The target is ferrous iron transport protein A from an Acidobacteriota bacterium.

Target sequence: MTGEPGVSLTELRTGDKARLVSMNPEVELRLFGFGLFPGIEIELLQRFPSYIIRCERTEVALETSVASQVRVTVVR

Starting nanobody sequence: QVQLVESGGGLVQTGDSLRLSCAASGRTSSINAMGWFRQAPGKERELVAAILWSSGYTYYADFAKGRFTISRDNAKNMLYLRMSSLKPEDTAVYYCAAGITRPGKPASDDDLYWGQGTQVTVSS

Predicted structure:
């Protein structure tokens, strides 16, 4: 699996549901700590002033620089 | 406020199996995810396998698929990694890791905890 599948998390619209595909190694450890790793479903709750996503019952705030390093596929 | 203690590492031969254990203590009710990372000499730490604590969803790195199994015992707050068909390239220090979170609040970098690591050495 290349690091190009899917779209950047920053391309989601508020309310979109998506599944994590990959993330750059630089942010992998931090995102693991938030319960975020490939295959996890998320919902985008907010784009401004930062990206807030829901993973199960946890809300995670990501700055744009981190969010841009996460690739997802949109789930309807 | 979570303490993690790994055990089960050692020196084995190519093709052997080994089971790593990780005991979690402290405020374990806040655990959101646990997993195993490894770091070989001269290389970056890499995720081996992870489990989302609430749902039990598991993830495996490509090199681990078909050879390694992550599992848990929620009652005992134990995490396991069974490794089979071990290869010399699996030689590394293996770390247990836990992420905690607070429902309704954004997670922070301070919510990540590590064990001290356990050495696995696979001879050819």
């Amino acid at each position: 699996m290349t690091g190009e599948p899917g779209v950047s998390l920053t391309e989601l619209r508020t309310g979109d549901k998506a599944r994590l595909v990959s993330m750059n190694p630089e942010v992998e450890l931090r995102l693991f700590g938030f319960g975020l790793f490939p295959g996890i479903e998320i919902e985008l709750l907010q784009r401004f002033p930062s990206y807030i996503i829901r993973c199960e019952r946890t809300e995670v705030a990501l700055e744009t620089s981190v969010a841009s390093q996460v690739r997802v596929t949109v789930v309807r | 406020q979570v303490q993690l203690v790994e055990s089960g590492g050692g020196l084995v031969q190519t093709g052997d199996s080994l089971r790593l254990s990780c005991a979690a203590s402290g405020r374990t009710s806040s655990i959101n995810a646990m997993g195993w990372f490894r770091q070989a000499p001269g290389k970056e730490r890499e995720l081996v396998a992870a489990i989302l604590w609430s749902s039990g969803y598991t993830y495996y790195a490509d090199f681990a698929k078909g050879r390694f199994t992550i599992s848990r015992d929620n009652a005992k707050n134990m995490l396991y990694l069974r490794m089979s068909s071990l290869k010399p390239e699996d030689t590394a220090v293996y770390y247990c890791a836990a992420g905690i979170t607070r429902p309704g609040k954004p997670a922070s970098d301070d919510d990540l905890y590590w064990g001290q690591g356990t050495q696995v050495t696979v001879s050819s």

All structures and binding outcomes described here are computed predictions, not measurements.

Q: Round 1 takes the starting nanobody as the template, meaning the best design so far. What does A to S at position 107, in CDR3, do?

A: It scores about level with the template and is not kept. Binder A107 rests against target F34, while serine only grazes target F34, E59, V60 and A61. Binder L52 gains contact with target G35 and binder D109 stops packing against target R30, so the changes may cancel.

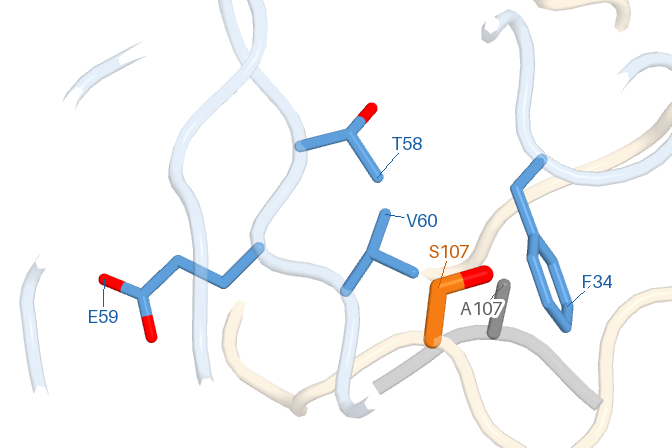
A to S at position 107 beside target F34, T58, E59 and V60, with the old side chain gray, the new one orange and the target blue. In every panel, a dashed line is a polar contact in that particular model; the text counts only contacts that most of the models share.

Q: Round 2 edits CDR2 twice: S to A at position 54 and Y to L at position 57. How does the pair fare?

A: It is predicted to destabilize the complex and is dropped. Alanine cannot make the hydrogen bond from binder S54 to target E56. Binder Y57 covers target F37, G39 and I40 and hydrogen-bonds to the backbone of target P38, whereas leucine keeps only I40. Either loss could matter.

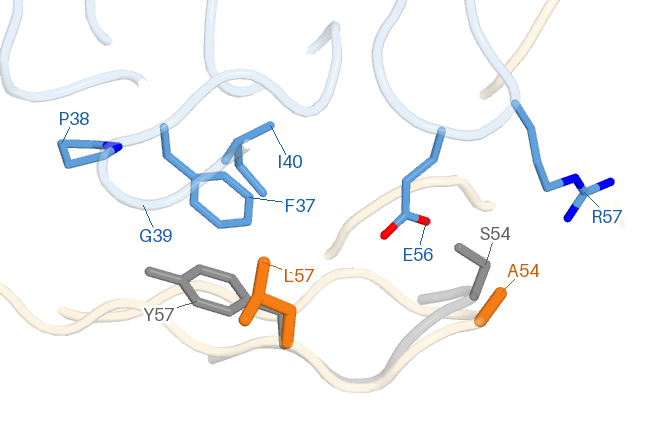
S to A at position 54 and Y to L at position 57, with target F37, P38, I40 and E56.

Q: What follows in round 3 from Y to D at position 57 in CDR2 and S to A at position 108 in CDR3?

A: The variant scores below the template. Aspartate gives up the tyrosine's packing and hydrogen bond and puts a negative charge near target E56, also negative. Binder position 108 only brushes target F34 either way, so position 57 is the likelier cause, though it is not isolated.

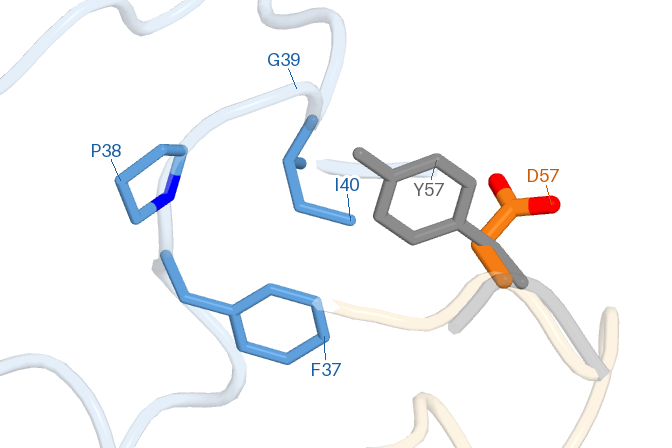
Y to D at position 57, with target F37, P38, G39 and I40.

Q: Round 4 makes I to V at position 51, in CDR2. What is the effect?

A: Little change is predicted, and the template stays. Both side chains make only glancing contact with target F37, which may explain why losing a carbon matters little. Binder L47 gains a backbone hydrogen bond with target E28, while binder L52 loses its packing against target E56.

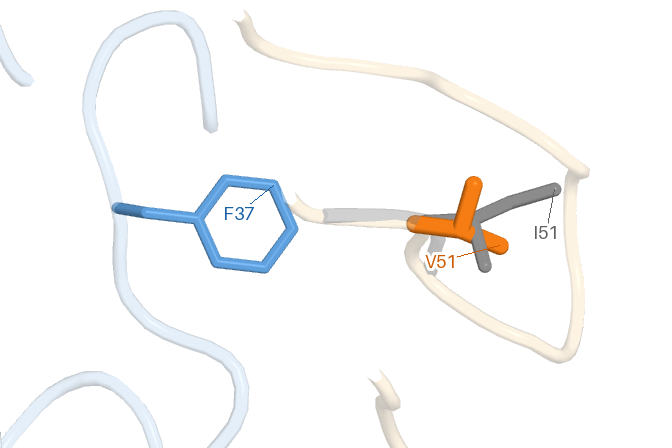
I to V at position 51, with target F37.

Q: How does L to Y at position 112, in CDR3, do in round 5?

A: It is expected to hurt and is not kept. Binder L112 lies against target L29 and F32, on a helix, while tyrosine meets L29 and G33. Hydrogen bonds appear from binder N32 to target T58 and from binder Y57 to the target G39 backbone, but binder A97 loses target F32 and binder S54 its bond to target E56. The larger ring may disturb the fit around F32.

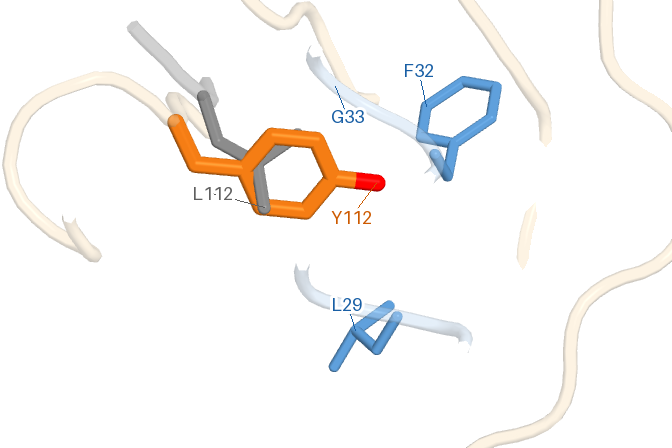
L to Y at position 112, with target L29, F32 and G33.

Q: Round 6 combines A to I at position 33 in CDR1 with L to Q at position 112 in CDR3. What happens?

A: The pair scores far below the template, and its placement on the target is uncertain. In the template, binder A33 skims target F32, G35 and F37, and binder L112 meets target L29 and F32. Polar glutamine may suit this hydrophobic patch poorly, or isoleucine may crowd it.

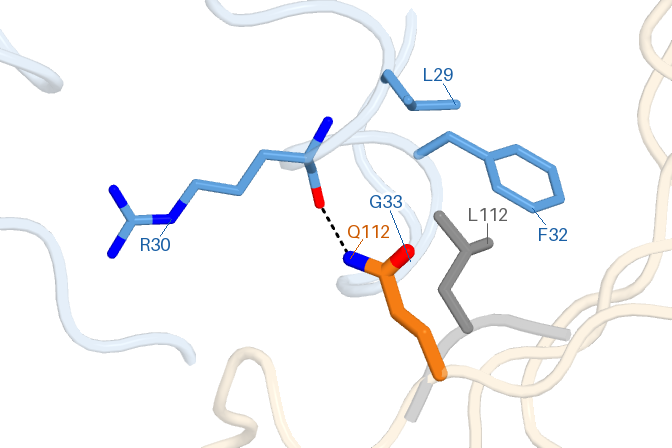
L to Q at position 112, with target L29, R30, F32 and G33.

Q: In round 7, what comes of L to M at position 52, in CDR2?

A: It roughly ties with the template, so leucine stays. Flexible methionine keeps leucine's contact with target E56 and also reaches target G35, F37 and I40. Binder S54 loses its hydrogen bond to E56, however, which may offset the wider packing.

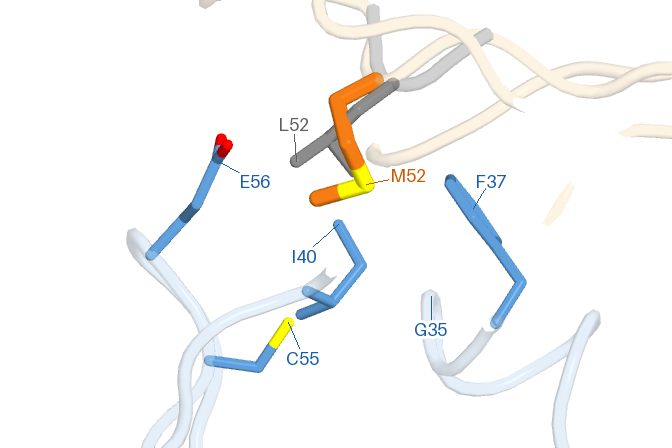
L to M at position 52, with target G35, F37, I40 and E56.

Q: Round 8 tries L to Y at position 52 in CDR2 and G to Y at position 99 in CDR3. What is the result?

A: The edits are predicted to destabilize the complex greatly, and no reliable arrangement emerges. Binder L52 normally lies against target E56, and binder G99 sits just within reach of target F32 and G33. One or both sites may lack room for a ring.

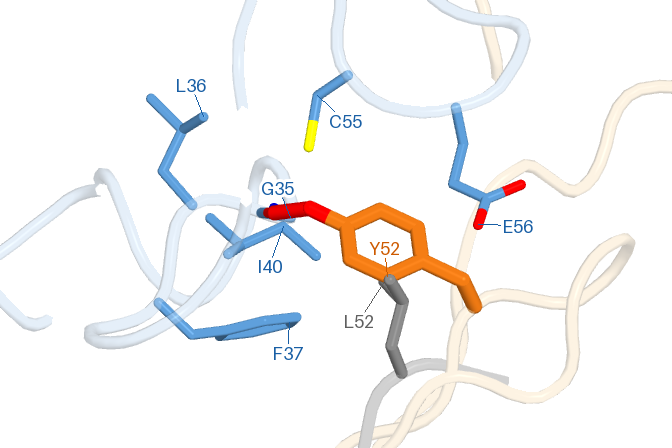
L to Y at position 52, with target G35, F37, I40 and E56.

Q: What about round 9, with A to L at position 33 in CDR1 and A to I at position 97 in CDR3?

A: It scores below the template. Leucine gains packing against target F37, but isoleucine loses the alanine's contact with target F32. Although binder L47 picks up both target rings, binder A50 loses target F32, binder Y57 loses target G39, and binder N32 loses its hydrogen bond to the target F34 backbone. The added bulk seems to shift the interface.

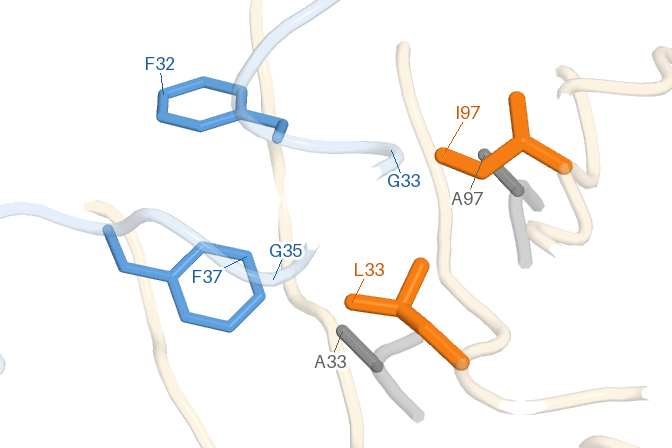
A to L at position 33 and A to I at position 97, with target F32, G33, G35 and F37.

Q: Round 10 brings Y to K at position 57 in CDR2 and G to D at position 99 in CDR3. How does it compare?

A: The pair is expected to hurt, and the modelled binding geometry is doubtful. Lysine replaces the ring that covers target F37, G39 and I40, and aspartate adds charge where glycine borders target F32 and G33. Charges plausibly suit these largely nonpolar surfaces poorly.

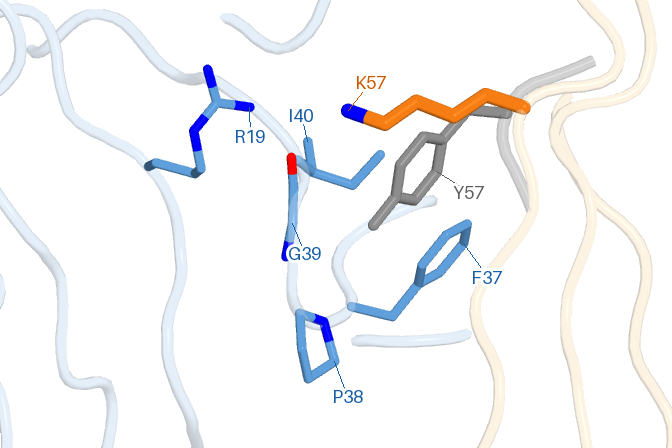
Y to K at position 57, laid onto the template's pose, with target F37, P38, G39 and I40.

Q: Round 11 edits CDR3 with A to R at position 97 and L to Y at position 112. Where does it land?

A: It scores below the template, with no dependable structure to inspect. Both original residues touch target F32, where a long, charged arginine may fit badly. The tyrosine alone already scores lower in round 5, so arginine's share is unknown.

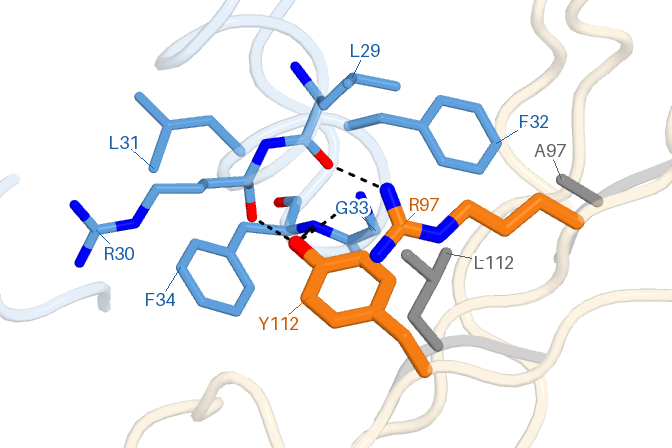
A to R at position 97 and L to Y at position 112, with target L29, F32, G33 and F34.

Q: What do A to F at position 98 and P to L at position 106, both in CDR3, do in round 12?

A: They are predicted to be about neutral and are not kept. Binder A98 grazes target F32, and phenylalanine finds no steady partner. Leucine lies against target E59 more fully than proline does. Binder A33 and L52 gain target F32 and F37, respectively. The contacts do not explain why this extra packing brings no gain.

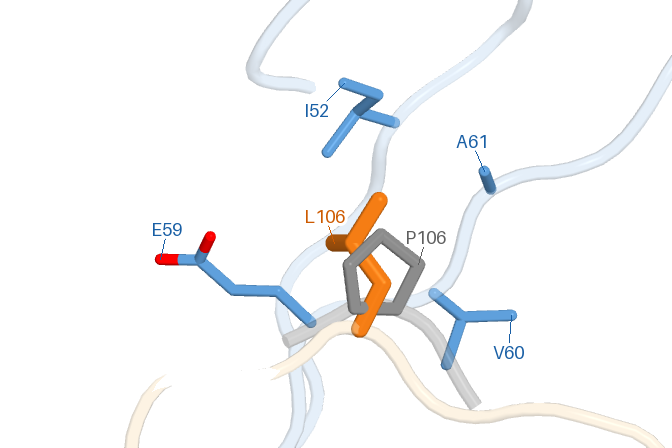
P to L at position 106, with target I52, E59, V60 and A61.

Q: Round 13 pairs N to F at position 32 in CDR1 with S to G at position 108 in CDR3. What is predicted?

A: The pair is predicted to destabilize the complex, and the nanobody cannot be placed with confidence. Phenylalanine lacks the amide with which binder N32 can hydrogen-bond to the target F34 backbone. Binder S108 only skims F34, but glycine may loosen the loop.

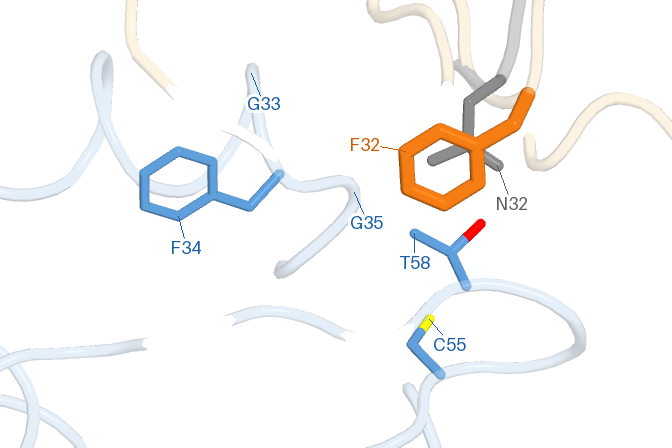
N to F at position 32, with target G33, F34, G35 and T58.

Q: How does A to V at position 33, in CDR1, fare in round 14?

A: It scores about the same, and alanine stays. Valine turns light touches on target F32 and G35 into packing, and binder L47 and L52 gain target F32 and F37, respectively. Binder N32 loses its hydrogen bond to the target F34 backbone, perhaps evening the trade.

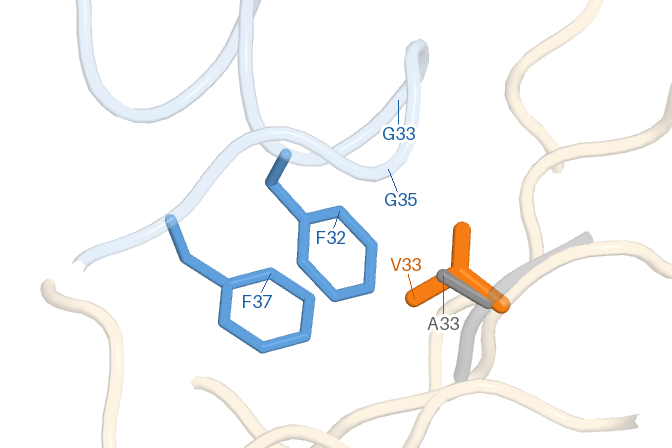
A to V at position 33, with target F32, G33, G35 and F37.

Q: Round 15 makes P to F at position 106, in CDR3. What changes?

A: The edit is expected neither to help nor to hurt, and the template stands. Proline grazes target E59, while phenylalanine rests on target A61. Together with round 12, this suggests that the position tolerates larger hydrophobic side chains without needing them.

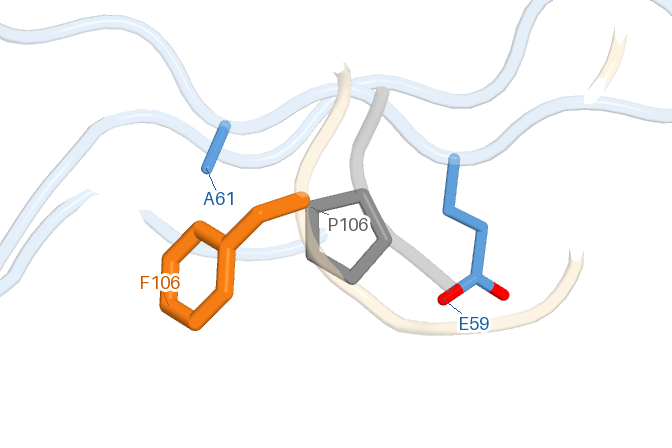
P to F at position 106, with target E59 and A61.

Q: In round 16, CDR3 receives G to D at position 99 and P to R at position 106. What is the outcome?

A: The variant scores far below the template, and its contacts cannot be read reliably. Arginine might seem a partner for target E59, which the proline brushes, but any benefit is outweighed. As in round 10, burying aspartate near target F32 and G33 may be costly, though neither round tests it alone.

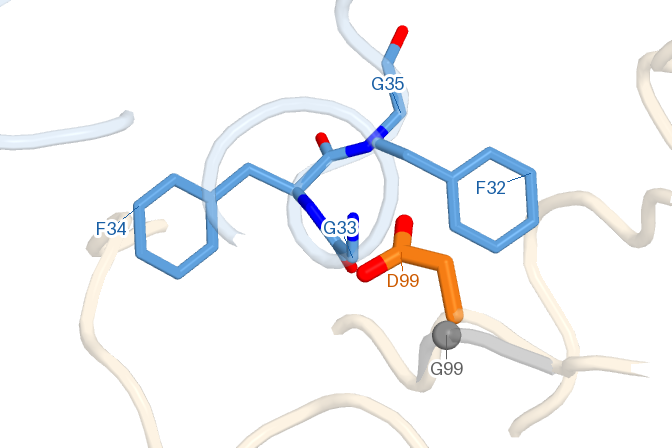
G to D at position 99, laid onto the template's pose, with target F32, G33, F34 and G35.

Q: Round 17 makes S to N at position 55, in CDR2. How does it do?

A: It is predicted to stabilize the complex, and this variant becomes the template. Both serine and asparagine hydrogen-bond to target E56. Binder L47 gains a backbone hydrogen bond with target E28, while binder L112 loses target L29. The longer amide may reach E56 more comfortably, but the contacts do not settle the reason.

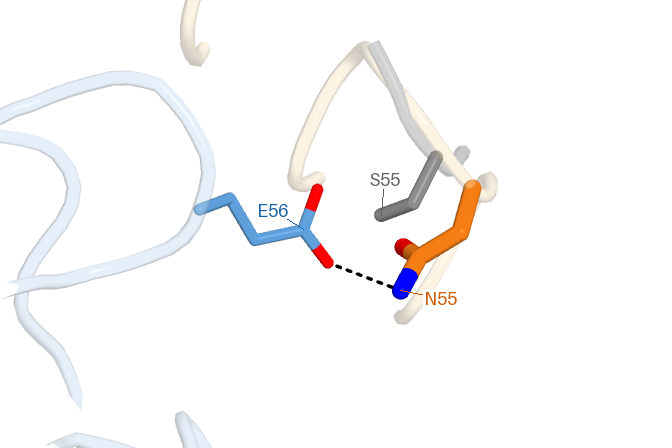
S to N at position 55, with target E56.

Q: With binder N55 in place, round 18 adds S to I at position 54 in CDR2 and G to T at position 99 in CDR3. What happens?

A: The variant scores far above the template and replaces it. Isoleucine trades the serine's hydrogen bond to target E56 for packing against target E56 and R57. Threonine settles against target F32 and G33, which glycine hardly reaches, plausibly filling a gap without tyrosine's bulk or aspartate's charge. Neither edit can be credited alone.

Elsewhere, binder E46 and L52 gain target P25 and F37, respectively. Binder L47 loses target E28, binder Y57 stops packing against target P38, and binder E44 comes near the like-charged target E26.

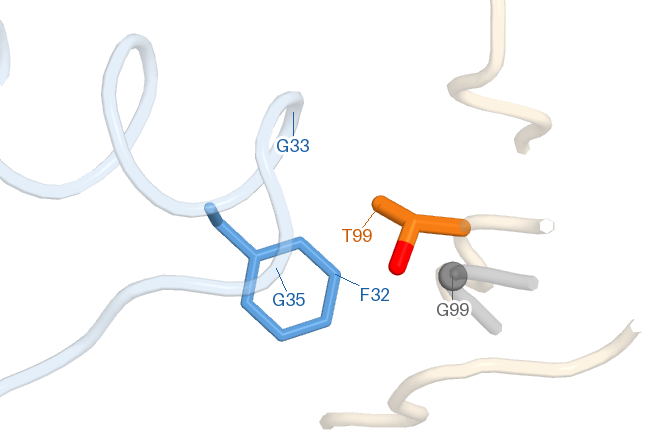
G to T at position 99, with target F32, G33 and G35.

Q: On the template carrying I54, N55 and T99, round 19 tries N to V at position 32 in CDR1 and D to V at position 109 in CDR3. What is the effect?

A: The pair scores about level and is not kept. In this template binder N32 only skims target F34, G35 and T58, so there may be little to lose, and valine still brushes G35. Binder D109 lies against target F34, while its replacement just grazes target G33. Binder T99 swaps packing on target F32 for a hydrogen bond to its backbone and contact with G35. That may balance binder A107 losing target V60 and its backbone hydrogen bond with target E59.

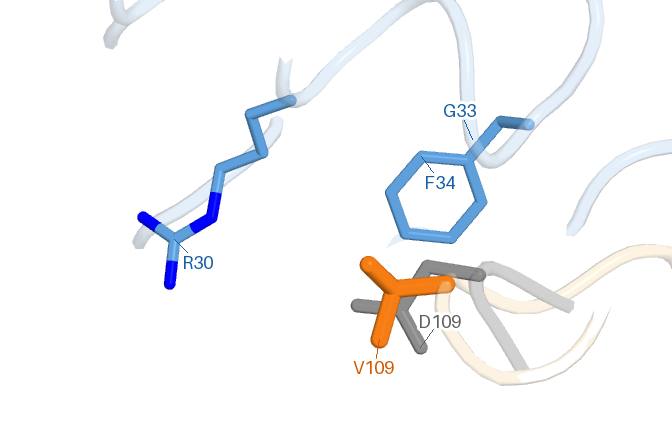
D to V at position 109, with target R30, G33 and F34.

The best design overall comes from round 18. It carries S to I at position 54, S to N at position 55 and G to T at position 99, scores far above the starting nanobody, and has a confidently predicted interface.

Final sequence: QVQLVESGGGLVQTGDSLRLSCAASGRTSSINAMGWFRQAPGKERELVAAILWINGYTYYADFAKGRFTISRDNAKNMLYLRMSSLKPEDTAVYYCAATITRPGKPASDDDLYWGQGTQVTVSS

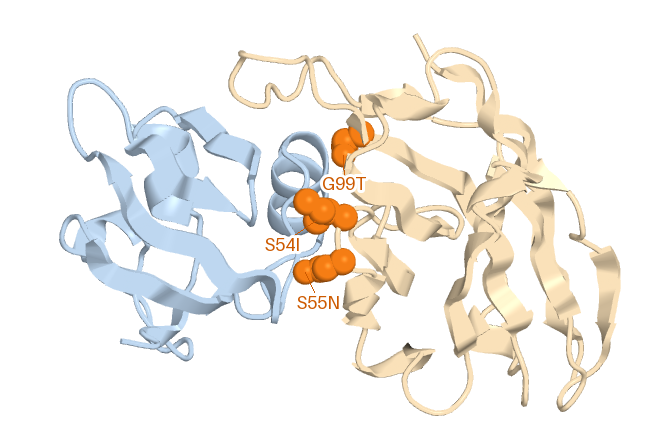
The whole final complex, with the target pale blue, the binder pale orange and the side chains that differ from the start as orange spheres.

The predictions favor a binder that covers the target's hydrophobic L29, F32 and F37 with closely fitted side chains. Binder framework residues F37, R45 and W114 meet target L29. Small alanines at binder positions 33, 50 and 97 surround target F32, together with leucine at 112 and a compact, uncharged threonine at 99. Binder L52, Y57 and Y59 cover the target stretch from F37 to I40, where Y57 supplies both a ring and a hydrogen bond to the backbone. At target E56, the favored combination is a hydrogen-bonding asparagine at binder position 55 beside a nonpolar isoleucine at 54. Binder A107 lies against target F34 and V60 and pairs backbone to backbone with target E59.

The predictions disfavor tyrosine at binder position 112. With less certainty, since these edits come in pairs, they also argue against replacing binder Y57, placing charge at 97 or 99, enlarging A97, putting glutamine at 112, or adding aromatic rings at 32, 52 or 99. Extra packing alone at binder positions 33, 52 or 106 brings no predicted gain.